# Mutations in a minibinder against an enoyl-CoA hydratase/isomerase family protein

The target is an enoyl-CoA hydratase/isomerase family protein from Chloroflexota.

Target sequence: MTTDKLLLTMDKDGIATITFNRPERRNALDTEAMVAFAEAVVALTTVERLRAVIVTGAGTTAFCSGADLHDMSQRPTEGDAAEMVTRMGMALLALERLPVPVIAAINGYALGGGSEIALACDLRIVDEAAQFGLVHLRRGLIPGWGGGNGCCGWSATRRR

Starting binder sequence: MKIKLNGTYVVPQKLVKKYAIKLAKEIIESIDEMIENNEDEVEFDSEDAKELLEEAIKDNEKKQ

Predicted structure:
């Protein structure tokens, strides 16, 4: 499935870029965007000339604000929500395991699942003005950050 | 080959995407250089990446 909500491009040097492309929604991920993200990561595992991956958000205000809560409210069954959590968890594991450097270009707010995507990357280059969405990340600038639950904290489990 | 990296670097907004690309290219060049030096495997850690990024930022600031 292809969608304009997530862009995957690659330059001549083997640098792929995944771009969250809903800037009017602070790059929130609805179901379609989550599927596209997972498929993009899987596709990159088969690219022989891949040398590096950049993950970023379109526009200047947000990297990714996490799951689109409006979209999630329209999927009331626990099976649907659990499937999306599993899909994103598997996608983040695959991203972490790519055999090339993965760099998050955090061009603005990274909230909820968006911050977890950023933490799944090897390196993060962060807009100094993205303070609120980065409180978690700033505290995690200590190597081996104690927020170690970030890998499992997709929006459905973020808070009780 | 998987490089074990972890690091977070705060920069001015206009430099975020530019320096992500620049860091990616610097890492790729470092890997290529290590391979040319007869290494079958390459180890490149987050401190190596940090040094490359810090030098790139300093170089950009001097050109301002």
């Amino acid at each position: 499935m292809t969608t304009d909500k997530l862009l995957l491009t690659m330059d001549k040097d083997g640098i792929a870029t995944i771009t969250f492309n809903r800037p009017e929604r602070r790059n929130a991920l609805d179901t379609e965007a989550m599927v596209a993200f997972a498929e993009a990561v899987v596709a990159l595992t088969t690219v022989e000339r891949l040398r590096a991956v950049i993950v970023t958000g379109a526009g200047t205000t947000a990297f990714c604000s996490g799951a689109d809560l409006h979209d999630m409210s329209q999927r009331p069954t626990e099976g649907d929500a659990a499937e999306m959590v599993t899909r994103m968890g598997m996608a983040l594991l695959a991203l972490e395991r790519l055999p090339v450097p993965v760099i998050a270009a955090i061009n603005g707010y990274a909230l909820g699942g968006g911050s977890e995507i950023a933490l799944a990357c090897d390196l993060r280059i962060v807009d100094e003005a993205a303070q609120f969405g980065l409180v978690h990340l700033r505290r995690g600038l200590i190597p081996g950050w104690g927020g170690g639950n970030g890998c499992c904290g997709w929006s459905a489990t973020r808070r009780r | 080959m998987k490089i074990k990296l972890n690091g977070t670097y705060v920069v001015p907004q206009k430099l975020v995407k530019k320096y992500a690309i620049k860091l990616a290219k610097e890492i790729i060049e470092s890997i290529d250089e290590m391979i040319e030096n007869n290494e079958d495997e390459v180890e490149f850690d987050s401190e190596d990446a940090k040094e490359l990024l810090e030098e790139a930022i300093k170089d950009n600031e001097k050109k301002q």

All structures and effects described here are computed from models of the binding interface, not measured.

Mutant 1. The starting binder is the first template, the best design so far against which a mutant is judged. What does histidine in place of Val11, on the binder's strand, do? Prediction: It is predicted to weaken binding, so the template stays. Val11 rests against the target's Ile125 while its backbone hydrogen-bonds to Val126 and Glu128. Histidine keeps the backbone bonds but loses the contact with Ile125. The binder also shifts, and its Gln13 gives up hydrogen bonds to the target's Thr60 and Asp127. A polar ring probably suits this spot less well than a compact, nonpolar side chain that favors strands.

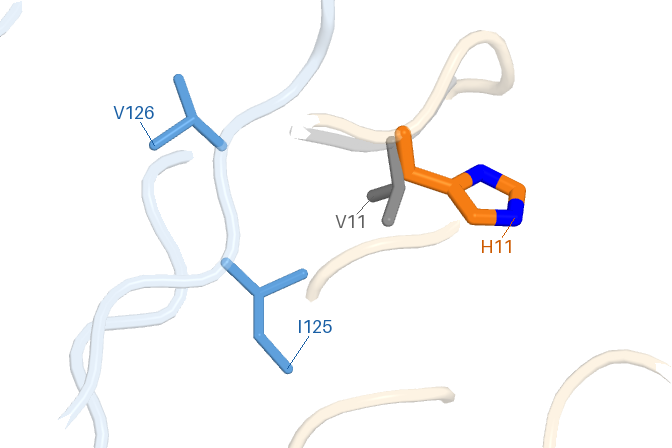
Histidine in place of Val11 near the target's Ile125 and Val126, with the old side chain gray, the new one orange and target residues blue. Dashes in these pictures mark polar contacts in a single prediction; the discussion ignores those that don't recur across predictions.

Mutant 2. What follows from glutamine in place of Leu23 and glycine in place of Ile31, both in the binder's first helix? Prediction: The pair is computed to be strongly unfavorable and is dropped. Leu23 lies on a hydrophobic patch formed by the target's Ile103, Leu123 and Ile125, and glutamine no longer reaches Ile125. Ile31 only grazes the target's Arg51, and glycine makes no lasting contact. Burying a polar amide may be costly, and glycine tends to destabilize helices, but the shares of the two mutations cannot be separated.

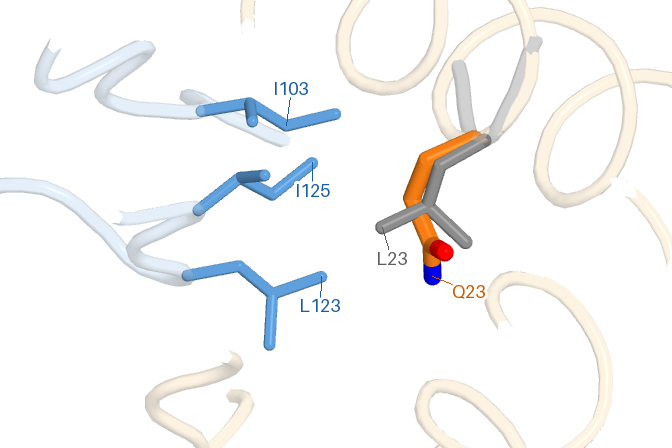
Glutamine in place of Leu23, with the target's Ile103, Leu123 and Ile125.

Mutant 3. How does the binder fare with tryptophan in place of Tyr9, on its strand? Prediction: Computed binding is about the same, and the template is retained. Tyr9 pairs through its backbone with the target's Arg124 and Val126. Tryptophan preserves this pairing and adds a contact with the target's Leu123, to no evident benefit. The position seems to contribute mainly through its main chain.

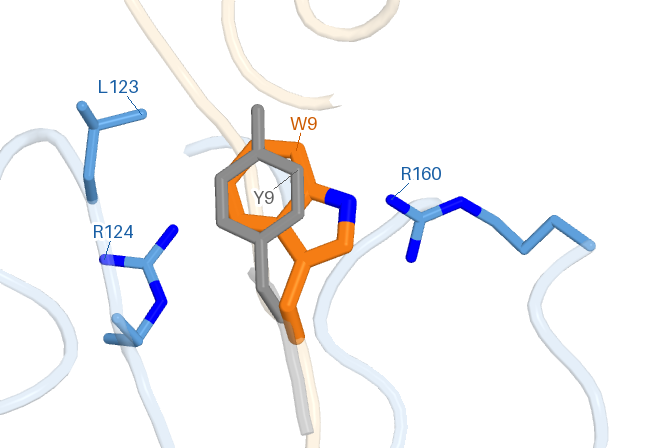
Tryptophan in place of Tyr9, with the target's Leu123 and Arg124.

Mutant 4. What happens with glycine in place of Thr8 and phenylalanine in place of Tyr9, neighbors on the strand? Prediction: The combination is computed to be neutral and is not kept. Thr8 touches and hydrogen-bonds to the target's Arg124, which glycine hardly reaches, while phenylalanine maintains the backbone pairing of Tyr9. The binder shifts, losing hydrogen bonds from Asn6 and Gly7, but its Lys2 gains contacts with the target's Leu95 and Glu96. These gains and losses may offset each other.

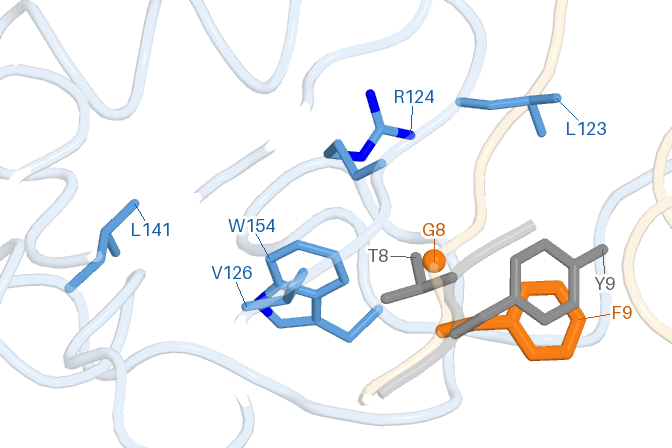
Glycine in place of Thr8 and phenylalanine in place of Tyr9, with the target's Leu123, Arg124 and Val126.

Mutant 5. What is the effect of alanine in place of Val16, early in the first helix? Prediction: This mutation is predicted to strengthen binding, and the mutant becomes the template. Val16 sits among the target's Ala105, Ile106, Ile125 and Asp127. Alanine loses Ile106 but keeps the others, and its backbone now hydrogen-bonds to Asp127. Nearby, the binder's Gln13 trades its hydrogen bonds with Thr60 and Asp127 for one with the backbone of the target's Ala129. The smaller side chain plausibly lets the start of the helix settle against the aspartate, and alanine also suits a helix better than valine does.

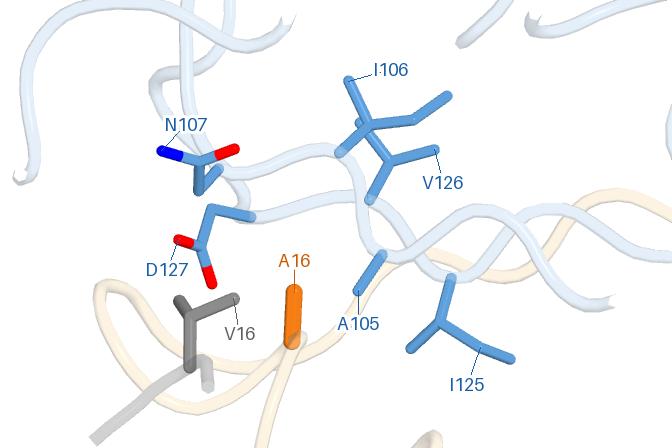
Alanine in place of Val16, with the target's Ala105, Ile106, Ile125 and Asp127.

Mutant 6. What comes of phenylalanine in place of Tyr9, together with isoleucine in place of Lys50 in the second helix? Prediction: No appreciable change in binding is expected, so the template stands. Phenylalanine keeps the backbone pairing but loses a contact that Tyr9 makes with the target's Ile125 in this template. Isoleucine reaches the target's Leu141, where lysine had no stable partner, and the binder's Leu23 regains a contact with Ile125 that lapsed in mutant 5. Nonpolar contacts appear to be redistributed with little net gain.

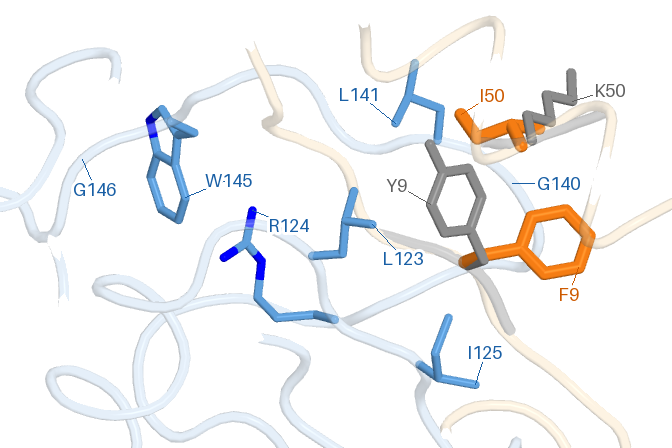
Phenylalanine in place of Tyr9 and isoleucine in place of Lys50, with the target's Arg124, Ile125 and Leu141.

Mutant 7. How does leucine in place of Gly7, at the start of the strand, affect the complex? Prediction: It is computed to be favorable and joins Ala16 in the template. Glycine offers only backbone hydrogen bonds to the target's Asp122 and Arg124. Leucine retains them and lays its side chain against the target's Leu123. The binder's Tyr19, Leu23 and Leu53 also close on the target's Ile125, although Tyr9 leaves it. The likely benefit is that more hydrophobic surface is covered, and leucine may also steady a strand that glycine left flexible.

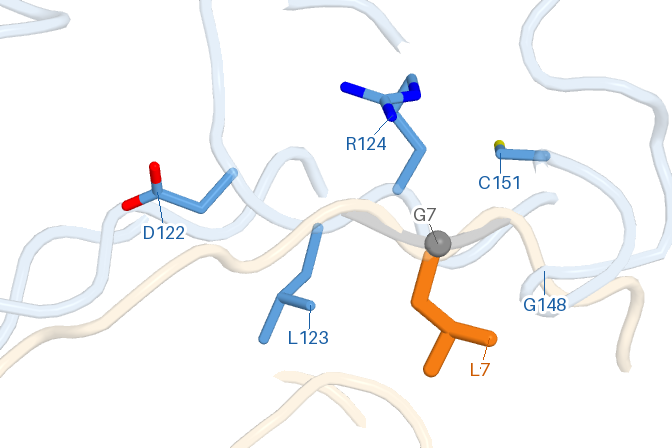
Leucine in place of Gly7, with the target's Asp122, Leu123 and Arg124.

Mutant 8. What results from asparagine in place of Lys2, in the N-terminal loop, and leucine in place of Ile28, in the first helix? Prediction: Predicted binding hardly moves, and neither mutation is adopted. Lys2 forms a salt bridge with the target's Asp122 and hydrogen-bonds to the backbone of Leu98 and Val100, all of which the shorter, uncharged asparagine loses. Leucine meets the target's Ile15 and Arg51 just as Ile28 does. The lysine's interactions may be worth less than they look, or new contacts from the binder's Ala20 and Ile21 may compensate.

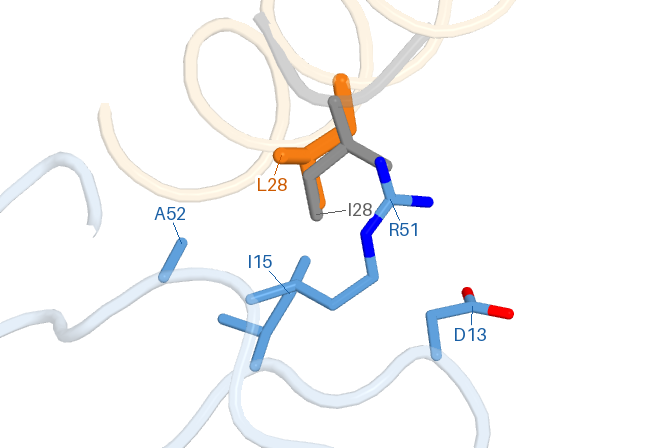
Leucine in place of Ile28, with the target's Ile15 and Arg51.

Mutant 9. What does tyrosine in place of Leu5, in the loop before the strand, do? Prediction: Binding is predicted to weaken, and Leu5 stays. Both side chains touch the target's Asp122 and Leu123, so the contacts do not explain the loss. The larger, rigid ring may simply fit less comfortably.

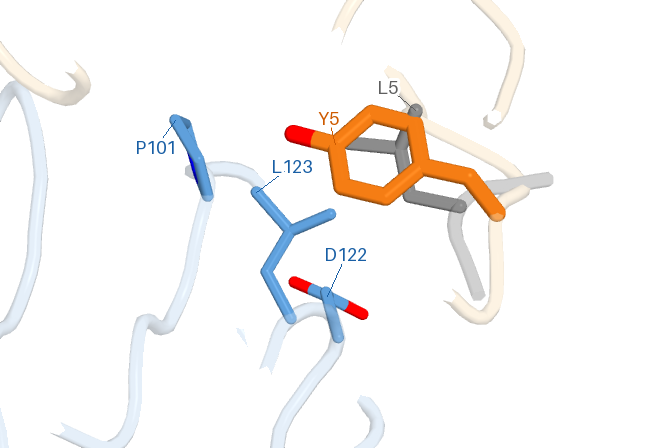
Tyrosine in place of Leu5, with the target's Pro101, Asp122 and Leu123.

Mutant 10. How does lysine in place of Gln13, between the strand and the first helix, fare? Prediction: The mutation is computed to make little difference and is set aside. Gln13 touches the target's Asp127, Glu128 and Ala129 and hydrogen-bonds to the backbone of Ala129. Lysine stays against Glu128 and Ala129 but loses the rest. A positive charge might seem to suit these acidic neighbors, yet no salt bridge forms in the model.

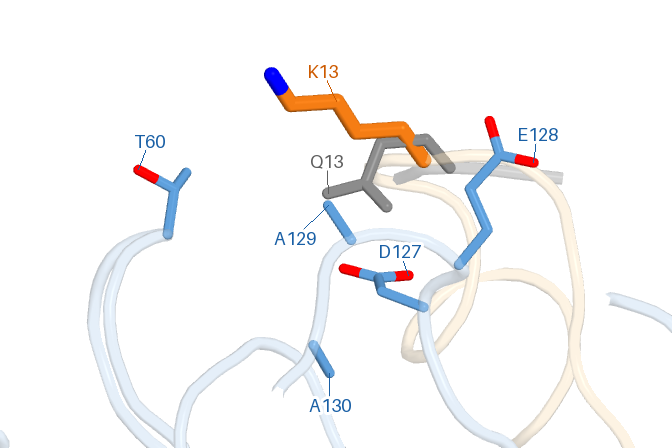
Lysine in place of Gln13, with the target's Asp127, Glu128 and Ala129.

Mutant 11. What happens with lysine in place of Pro12, just after the strand, and valine in place of Ala24, in the first helix? Prediction: Together they leave computed binding roughly where it was, and the template is unchanged. Lysine leans on the target's Glu128, which proline only brushes. Valine extends the contact of Ala24 with the target's Ile15 to Ala52, Ile54 and Ile103. However, the binder's Gln13 lets go of the target's Asp127 and Ala129. A better-filled hydrophobic hollow may be balanced by a loosened loop, though neither mutation is tested alone.

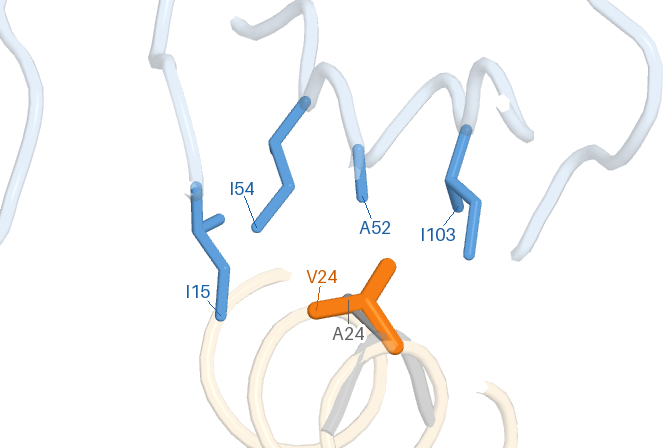
Valine in place of Ala24, with the target's Ile15, Ala52, Ile54 and Ile103.

Mutant 12. What is the effect of threonine in place of Val10, on the strand? Prediction: It is computed to be neutral, so valine remains. Both residues lie against the target's Glu128. They have nearly the same branched shape, and a hydroxyl is presumably easy to accommodate beside a charged neighbor.

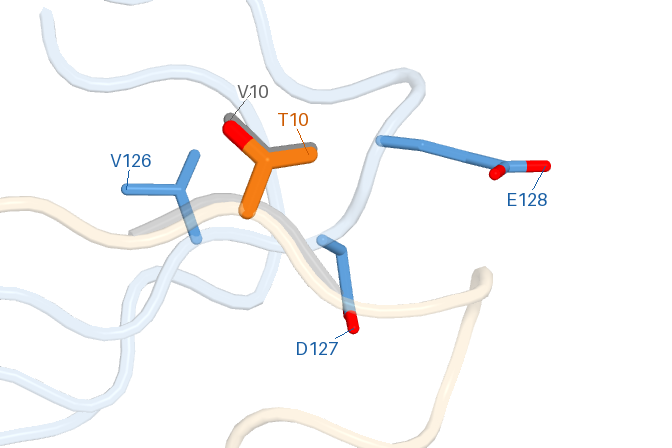
Threonine in place of Val10, with the target's Val126, Asp127 and Glu128.

Mutant 13. What follows from leucine in place of Ile3, in the N-terminal loop, and methionine in place of Leu7, on the strand? Prediction: The pair is predicted to strengthen binding, and both mutations enter the template. Neither residue at position 3 holds on to the target. Methionine keeps the backbone bonds to the target's Asp122 and Arg124 and the contact with Leu123. Elsewhere, the binder's Ala16 gains the target's Val126, while Tyr19 loses Ile125. Flexible methionine may mold better to Leu123, but the contacts offer little explanation, and neither mutation can be credited alone.

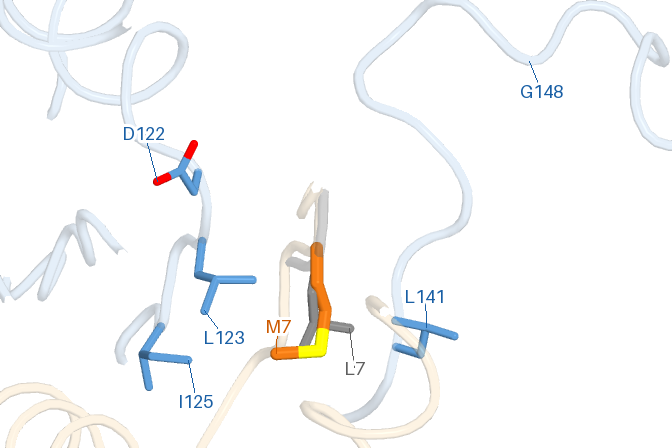
Methionine in place of Leu7, with the target's Asp122, Leu123 and Ile125.

Mutant 14. What comes of aspartate in place of Asn6, just before the strand, and glutamine in place of Lys17, in the first helix? Prediction: Binding is expected to stay much the same, and the template is kept. Aspartate turns a hydrogen bond with the target's Arg124 into a salt bridge. Lys17 touches the target's Thr56 and Asn107 and hydrogen-bonds to the backbone of Gly57 and Gly59. Glutamine loses Asn107 and Gly59 but bonds to Thr56 and touches Ala105, and the binder shifts. One set of polar interactions seems to replace another of similar value.

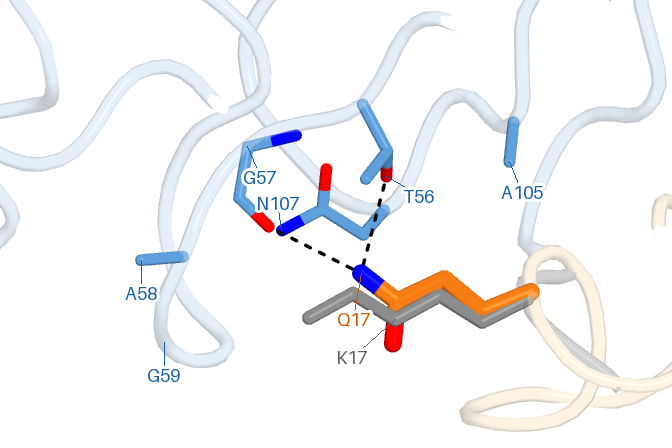
Glutamine in place of Lys17, with the target's Thr56, Gly57, Gly59, Ala105 and Asn107.

Mutant 15. How does the binder fare with arginine in place of Leu15 and phenylalanine in place of Ala20, both in the first helix? Prediction: This mutant is computed to be highly unfavorable and is discarded. Its position on the target cannot be modelled reliably, so its contacts are unknown. In the template, the backbone of Leu15 hydrogen-bonds to the target's Asp127, and Ala20 fits against the target's Ile54 and Ala105. A phenyl ring in so close a fit could force the helix away, although the arginine may also contribute.

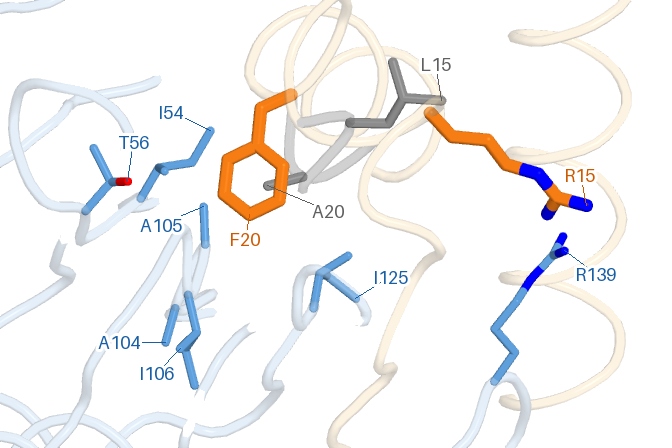
Arginine in place of Leu15 and phenylalanine in place of Ala20, laid onto the template's pose, with the target's Ile54, Ala105 and Ile125.

Mutant 16. What does glutamate in place of Thr8, on the strand, do? Prediction: Little change in binding is predicted, and threonine stays. In this template, Thr8 touches and hydrogen-bonds to the target's Arg124 and Ile142, the latter bond running between backbones. Glutamate retains only a contact with Arg124 and forms no salt bridge, despite the opposite charges. New contacts from the binder's Val10 and Gln13, to the target's Gln131 and Glu128 respectively, may make up the difference.

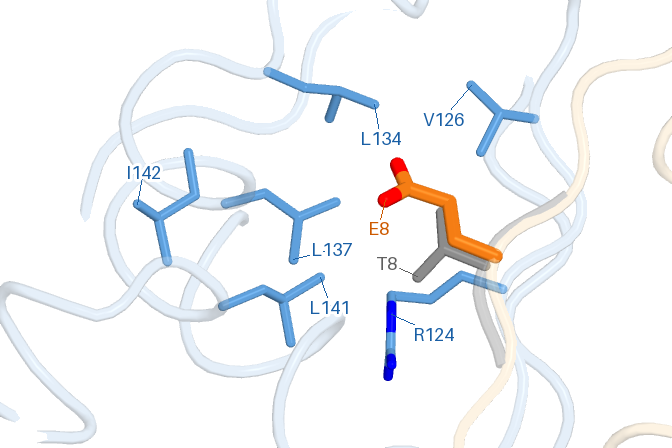
Glutamate in place of Thr8, with the target's Arg124 and Ile142.

The best design overall is mutant 13, which has leucine in place of Ile3, methionine in place of Gly7 and alanine in place of Val16. Its interface is modelled with confidence, and it is predicted to bind far more strongly than the starting binder.

Final binder sequence: MKLKLNMTYVVPQKLAKKYAIKLAKEIIESIDEMIENNEDEVEFDSEDAKELLEEAIKDNEKKQ

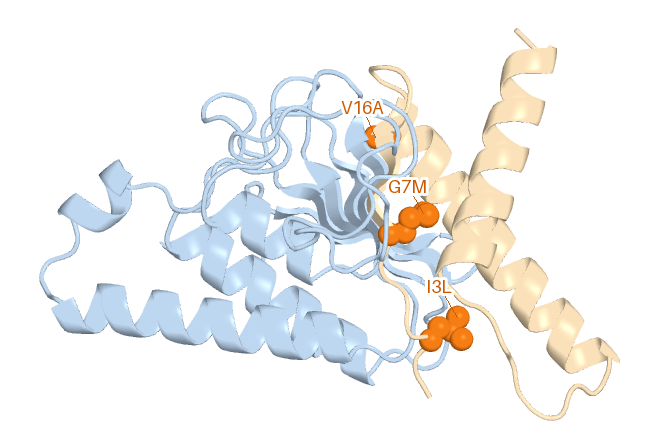
The whole final complex, with the target pale blue, the binder pale orange and the side chains that differ from the start shown as orange spheres.

For this target, the predictions favor a binder strand, positions 7 to 11, that pairs through its backbone with the target's Asp122, Arg124, Val126 and Glu128. In the final model it also meets the target's loop from Leu137 to Ile142. Position 7 does best with a nonpolar side chain, leucine or methionine, against the target's Leu123, and position 11 with valine against Ile125. Leucine is preferred just before the strand, at position 5. Positions 8 to 10 tolerate the substitutions tried.

Beside the strand, the models favor a helix that presents small residues where it lies closest to the target. Alanine at 16 accompanies backbone bonding to the target's Asp127, and alanine at 20 fits against Ile54 and Ala105. Nonpolar residues at binder positions 23, 24 and 28 cover the target's Ile103 and Ile15. Changing the polar residues at 2, 6, 13 and 17 brings no predicted gain in the mutants tried, even when a salt bridge is added.

The predictions argue against histidine at 11 and tyrosine at 5. They argue more strongly against glutamine at 23 with glycine at 31, and against arginine at 15 with phenylalanine at 20, though these are tested only as pairs.